# Fitting a nanobody to the helices and sheet edge of CheY

A tyrosine stands out from one helix of CheY, a chemotaxis protein from Burkholderiaceae, offering a broad aromatic ring to a partner. Nearby lie the edge of a beta sheet and a second helix. Our binder, a 120-residue nanobody, meets this surface with its framework and two loops, CDR2 and CDR3. Every structure and effect on binding we discuss is computed by a prediction model, and none is measured in a laboratory.

Here is the target: MRKKLLLADDDANATAAVAVFFESHNFEVRTATDGITALRWFSTWQPDAAMLDIDMPRANGYEVARHVRRTESLGKRTLLVAITGEMPPHEVAAKCYQAGFDLHVAKPADVKALAEFVIQGITR

And here is the starting nanobody: EVQLLESGGGEVQPGGSLRLSCAASGFTFSDYAMSWYRQAPGKQREWVSVISKDGDTSYAESVKGRFTISRDNAKNTLYLQMSSLRAEDTAVYYCARLVNYLGIYRIDSWGQGTLVTVKP

Residues are numbered sequentially along each chain, with no antibody numbering scheme. Each trial makes a substitution in the parent, meaning the best design so far, and is judged against it.

## CDR3 along the sheet edge

In trial 1, the nanobody's Tyr105 changes to Lys, and predicted affinity falls. In the parent, this CDR3 tyrosine rests against the target's Pro89, Ala93 and His104, and its backbone hydrogen-bonds to that of His104. With lysine, the model cannot place the nanobody reliably. A flexible, charged chain is probably a poor replacement for a flat ring here.

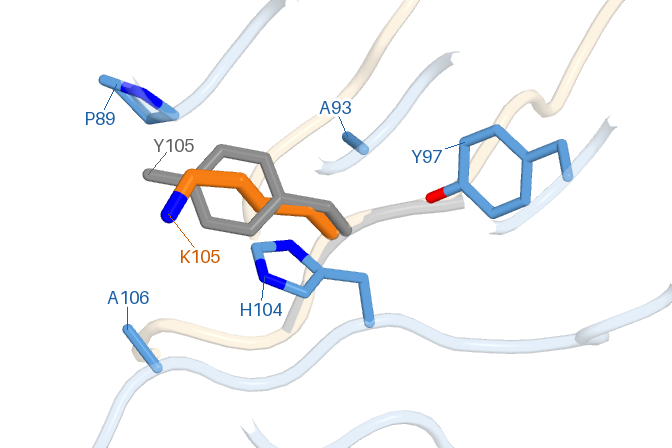
Binder Tyr105 to Lys, with the old side chain gray, the new one orange, and target residues including Pro89, Ala93 and His104 blue. Only one of the repeated predictions is pictured each time, with dashes for its possible hydrogen bonds; some don't hold up in repeat predictions, and the text doesn't count them.

Trial 2 takes the binder's Ile104 to Tyr, which is expected to reduce affinity. The isoleucine sits between the target's strand and helix, among Leu103, Val105, Ala113, Leu114 and Phe117. The variant has no dependable bound structure, so we can only infer that tyrosine is too bulky, or too polar at its tip, for this hydrophobic pocket.

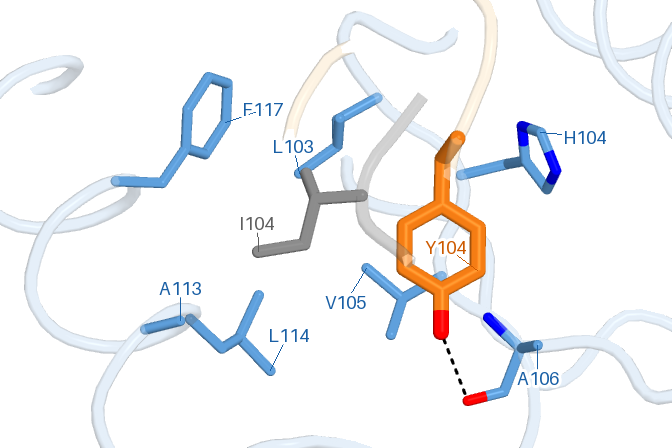
Binder Ile104 to Tyr, with target Leu103, Val105, Ala113, Leu114 and Phe117.

Trial 3 changes the binder's Tyr105 to Leu, and the modelled interaction gets weaker. Where the ring lies against the target's Pro89, Ala93 and His104, leucine yields no convincing arrangement. Being hydrophobic is apparently not enough at this position.

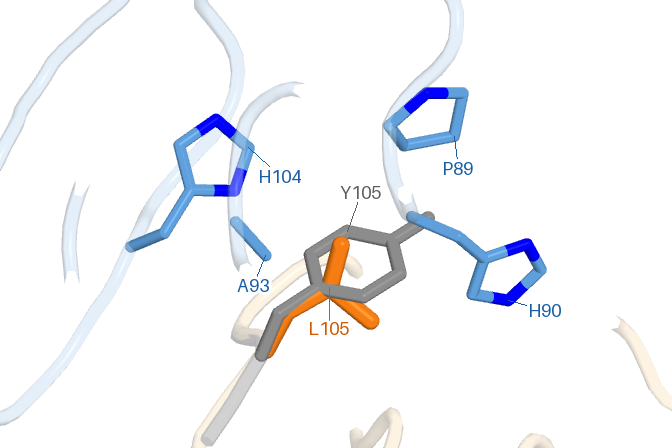
Binder Tyr105 to Leu, beside target Pro89, His90, Ala93 and His104.

In trial 4, the binder's Tyr105 goes to Phe, and predicted affinity stays about the same. Phenylalanine preserves the tyrosine's packing and backbone hydrogen bond, and also touches the target's His90. Set beside lysine and leucine, this suggests that the aromatic ring matters and the hydroxyl is dispensable. With no clear gain, the parent keeps its tyrosine.

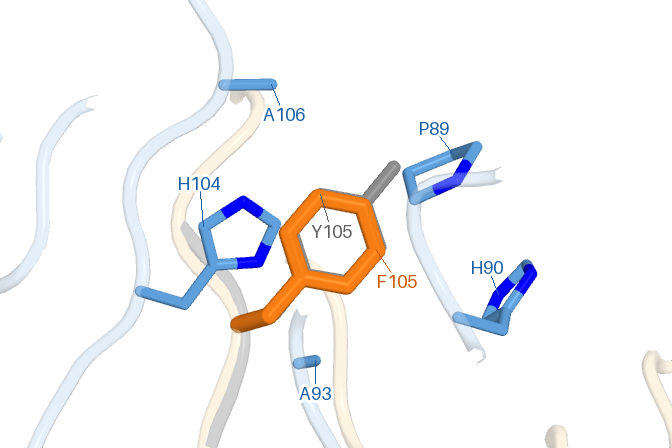
Binder Tyr105 to Phe, with target Pro89, His90, Ala93 and His104.

Trial 5, the binder's Ile104 to Gln, is predicted to diminish binding. The fit among the target's Val105, Leu114 and their neighbours gives way to an uncertain placement. Glutamine's amide needs hydrogen-bond partners, which these oily side chains cannot supply, so burying it is probably costly.

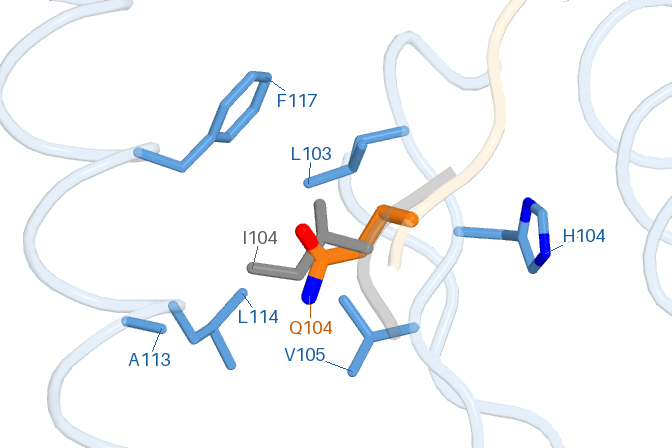
Binder Ile104 to Gln, among target Leu103, Val105, Ala113, Leu114 and Phe117.

Trial 6 changes the binder's Arg106 to Leu and leaves the modelled interaction essentially unchanged. Arginine lies against the target's Leu103 and Phe117, while leucine reaches only Leu103. Neither the positive charge nor this particular contact with Phe117 seems essential. The substitution is not carried forward.

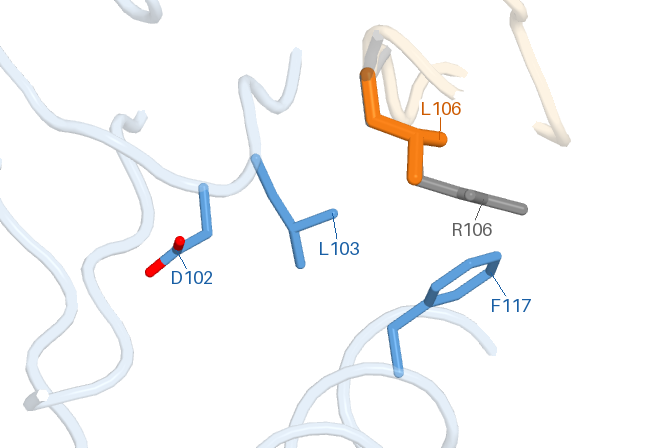
Binder Arg106 to Leu, near target Asp102, Leu103 and Phe117.

## CDR2 on the helix, CDR3 on the strand

In trial 7, the binder's Val50 goes to Phe, and the modelled interaction weakens. This small CDR2 side chain sits against His90 and Glu91 on the target's helix. With phenylalanine, the model settles on no trustworthy complex, plausibly because the larger ring holds the two surfaces apart.

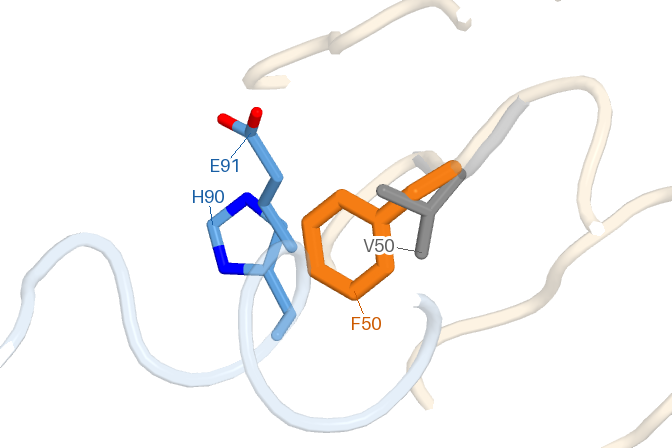
Binder Val50 to Phe, with the variant laid onto the parent's pose beside target His90 and Glu91.

Trial 8 takes the binder's Ile104 to Ser, and predicted affinity falls. Serine is small and polar, and would probably leave much of the space beside the target's Val105, Leu114 and Phe117 empty, though its placement is too uncertain to inspect. Tyrosine, glutamine and serine together suggest that this pocket needs a nonpolar side chain of about isoleucine's size.

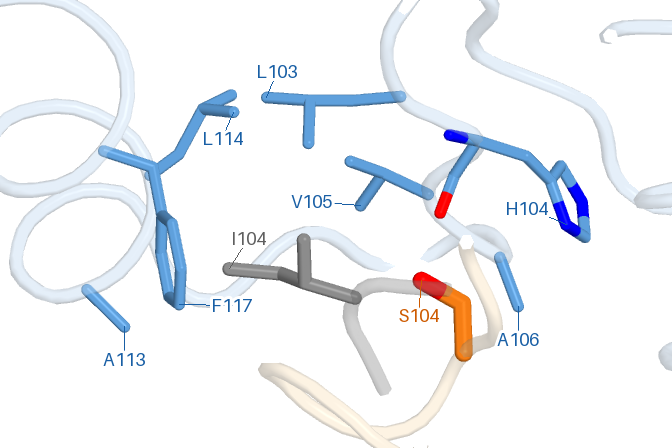
Binder Ile104 to Ser, superimposed on the parent's pose among target Leu103, Val105, Leu114 and Phe117.

Trial 9, the binder's Arg106 to Ile, is expected to reduce affinity. Arginine's contacts with the target's Leu103 and Phe117 have no reliable counterpart in the variant. Why should isoleucine differ from leucine, when both remove the charge? Branching next to the backbone may fit poorly here, but the contacts do not settle the question.

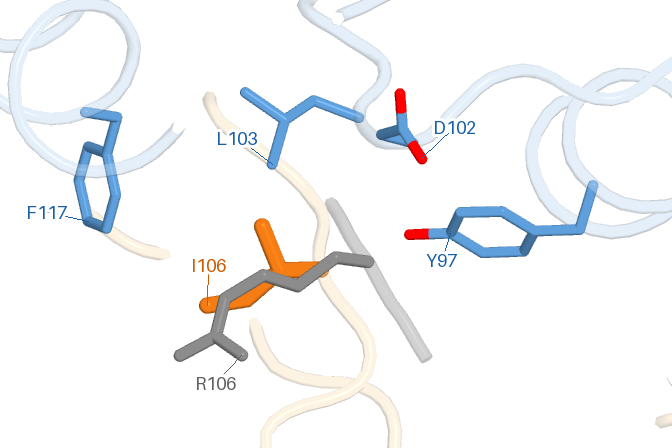
Binder Arg106 to Ile, with target Tyr97, Asp102, Leu103 and Phe117.

In trial 10, changing the binder's Ser58 to Ala is predicted to diminish binding. This CDR2 serine touches the target's Glu91 and forms a hydrogen bond with it. Alanine lacks only the hydroxyl, yet the bound arrangement becomes doubtful, which suggests that a polar partner for the glutamate is useful.

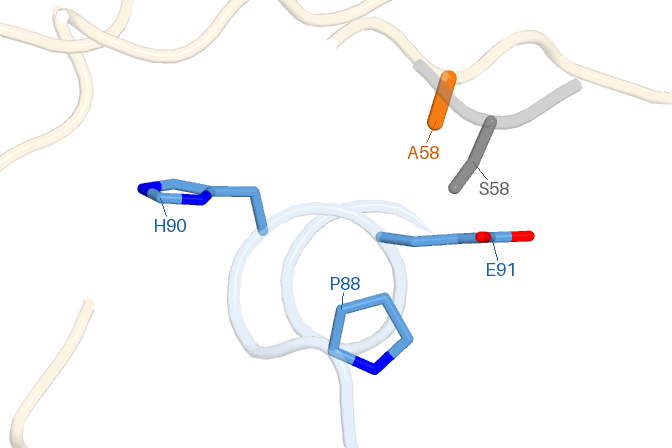
Binder Ser58 to Ala, near target Pro88, His90 and Glu91.

Trial 11 changes the binder's Gly103 to Asp, and the modelled interaction gets weaker. The glycine makes a backbone-to-backbone hydrogen bond with the target's Ala106, whereas the variant cannot be positioned with confidence. Glycine fits tight spaces and adopts backbone angles that strain other residues. Aspartate may spoil either advantage, or its charge may be unwelcome. Our parent is still the starting design.

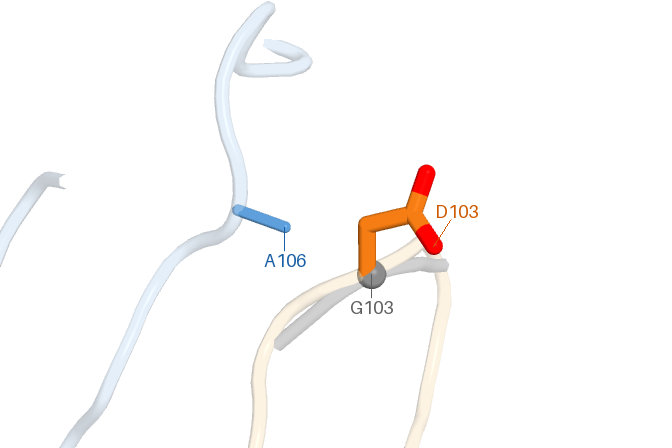
Binder Gly103 to Asp, beside target Ala106.

## The flanks of CDR3 and the helices

In trial 12, the binder's Leu102 goes to Arg, and predicted affinity rises. Leucine touches the target's Ala113. Arginine keeps that contact and adds a salt bridge to Asp110, in the adjoining target loop. Its structure seems to suit both jobs, with a hydrocarbon stem for the alanine and a positive tip for the carboxylate. This variant becomes the parent.

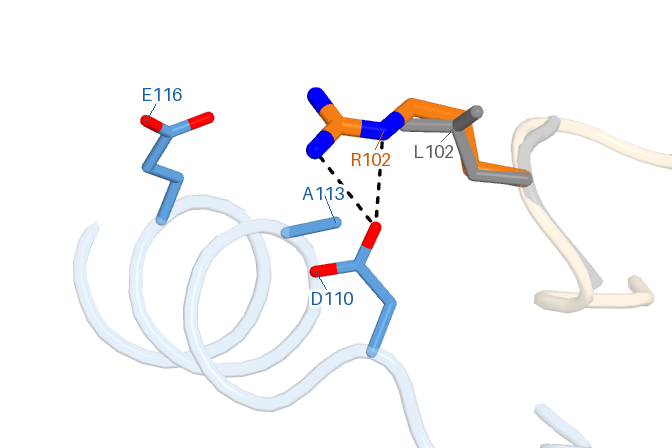
Binder Leu102 to Arg, with target Asp110, Ala113 and Glu116.

Trial 13 takes the binder's Ile107 to Tyr, and the modelled interaction gets much stronger. Isoleucine contacts only the target's Tyr97, the tyrosine we began with. The new ring spans both Tyr97 and Ala93, one helical turn apart, and this broader coverage probably underlies the gain.

The framework gives up something in exchange. The binder's Tyr37 loses its hydrogen bond to the backbone of the target's Ala94, and the binder's Trp47 stops packing against the target's Lys95 and Gln98. So a design can improve in the model even while shedding contacts. Tyr107 joins Arg102 in the parent.

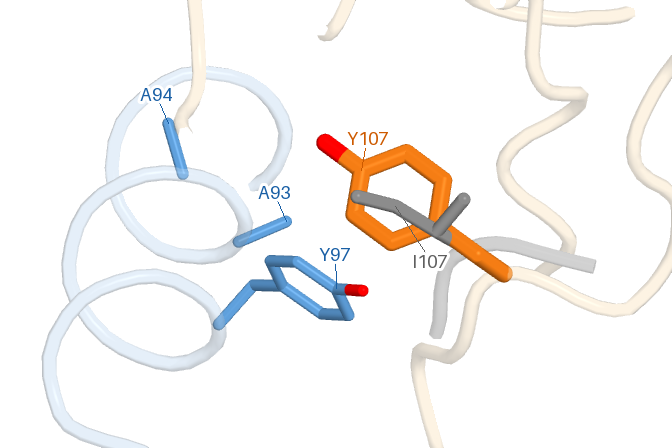
Binder Ile107 to Tyr, against target Ala93, Ala94 and Tyr97.

Trial 14, the binder's Val99 to Leu, is expected to enhance affinity. Valine makes no consistent contact with the target, but leucine, one carbon longer, reaches its Phe117. Elsewhere, the binder's Trp47 regains its packing against the target's Gln98, while the binder's Ile104 loses touch with the target's Leu103. Covering more of the hydrophobic phenylalanine ring is the likeliest benefit, and Leu99 is carried forward too.

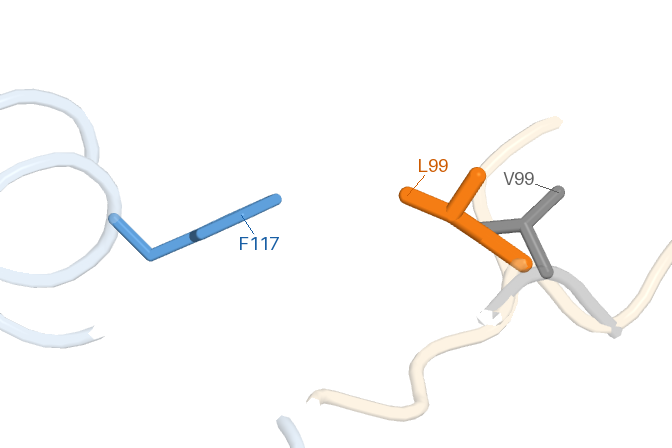
Binder Val99 to Leu, beside target Phe117.

In trial 15, the binder's Leu98 changes to Asp, and predicted affinity falls sharply. Leucine nestles against the target's His90 and Ala93, and aspartate trades that packing for a hydrogen bond to His90. That bond probably cannot repay the cost of removing a nonpolar contact and drawing a charge out of water.

The framework contacts shift as well. The binder's Tyr37 moves from the target's Tyr97 to Ala94. The binder's Trp47 exchanges the target's Ala94 for His90 and loses its backbone hydrogen bond to Gln98. The parent keeps its leucine.

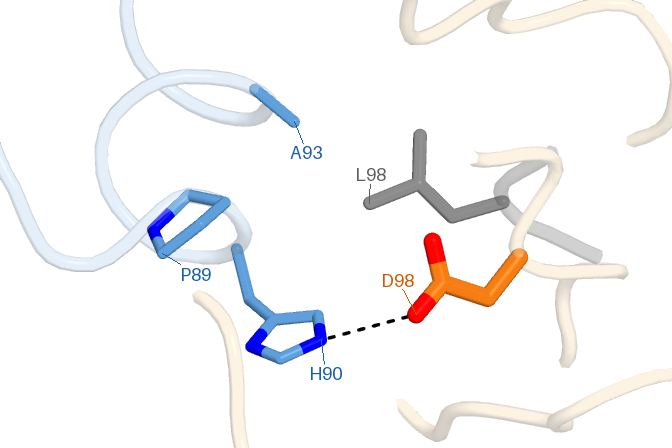
Binder Leu98 to Asp, with target Pro89, His90 and Ala93.

## The whole interface

The best design of the series comes from trial 14 and combines Val99 to Leu, Leu102 to Arg and Ile107 to Tyr, all in CDR3. Its interface is modelled with confidence, and it is predicted to bind far more strongly than the starting nanobody.

Here is its sequence: EVQLLESGGGEVQPGGSLRLSCAASGFTFSDYAMSWYRQAPGKQREWVSVISKDGDTSYAESVKGRFTISRDNAKNTLYLQMSSLRAEDTAVYYCARLLNYRGIYRYDSWGQGTLVTVKP

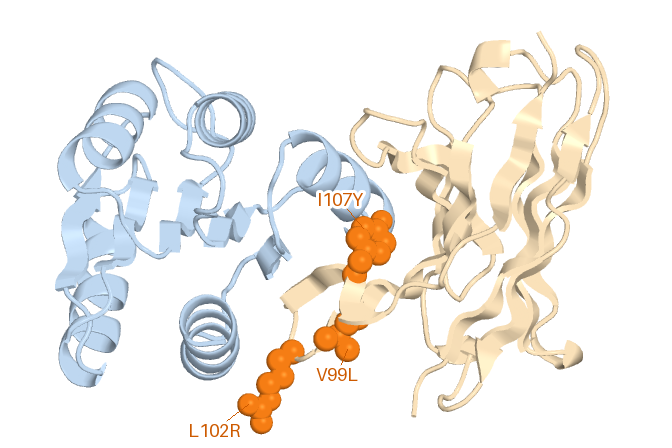
The whole final complex, with the target pale blue, the binder pale orange, and the side chains that differ from the start as orange spheres.

So what does this target want from a binder? Along the sheet edge, the predictions favor a CDR3 backbone paired with the target's His104 and Ala106. That stretch of the binder does best with glycine at 103, isoleucine at 104 in the hydrophobic pocket, and an aromatic ring, tyrosine or phenylalanine, at 105. Position 106 accepts arginine or leucine.

On the helices, the predictions favor generous nonpolar coverage: binder Tyr107 across the target's Ala93 and Tyr97, binder Leu99 on the target's Phe117, and binder Leu98 against the target's His90 and Ala93. The framework's Tyr37, Trp47 and Trp110 add aromatic contacts, though no trial tests them directly.

Near the target's acidic residues, the predictions favor polar partners, with binder Arg102 beside Asp110 and binder Ser58 beside Glu91. Both pairs touch in the final model, but without the salt bridge or hydrogen bond seen earlier, so those particular bonds are less certain.

The predictions argue against polar or oversized side chains at binder position 104, losing the ring at 105, isoleucine at 106, a bulky ring at 50, removing the hydroxyl at 58, and aspartate at 103 or, above all, at 98.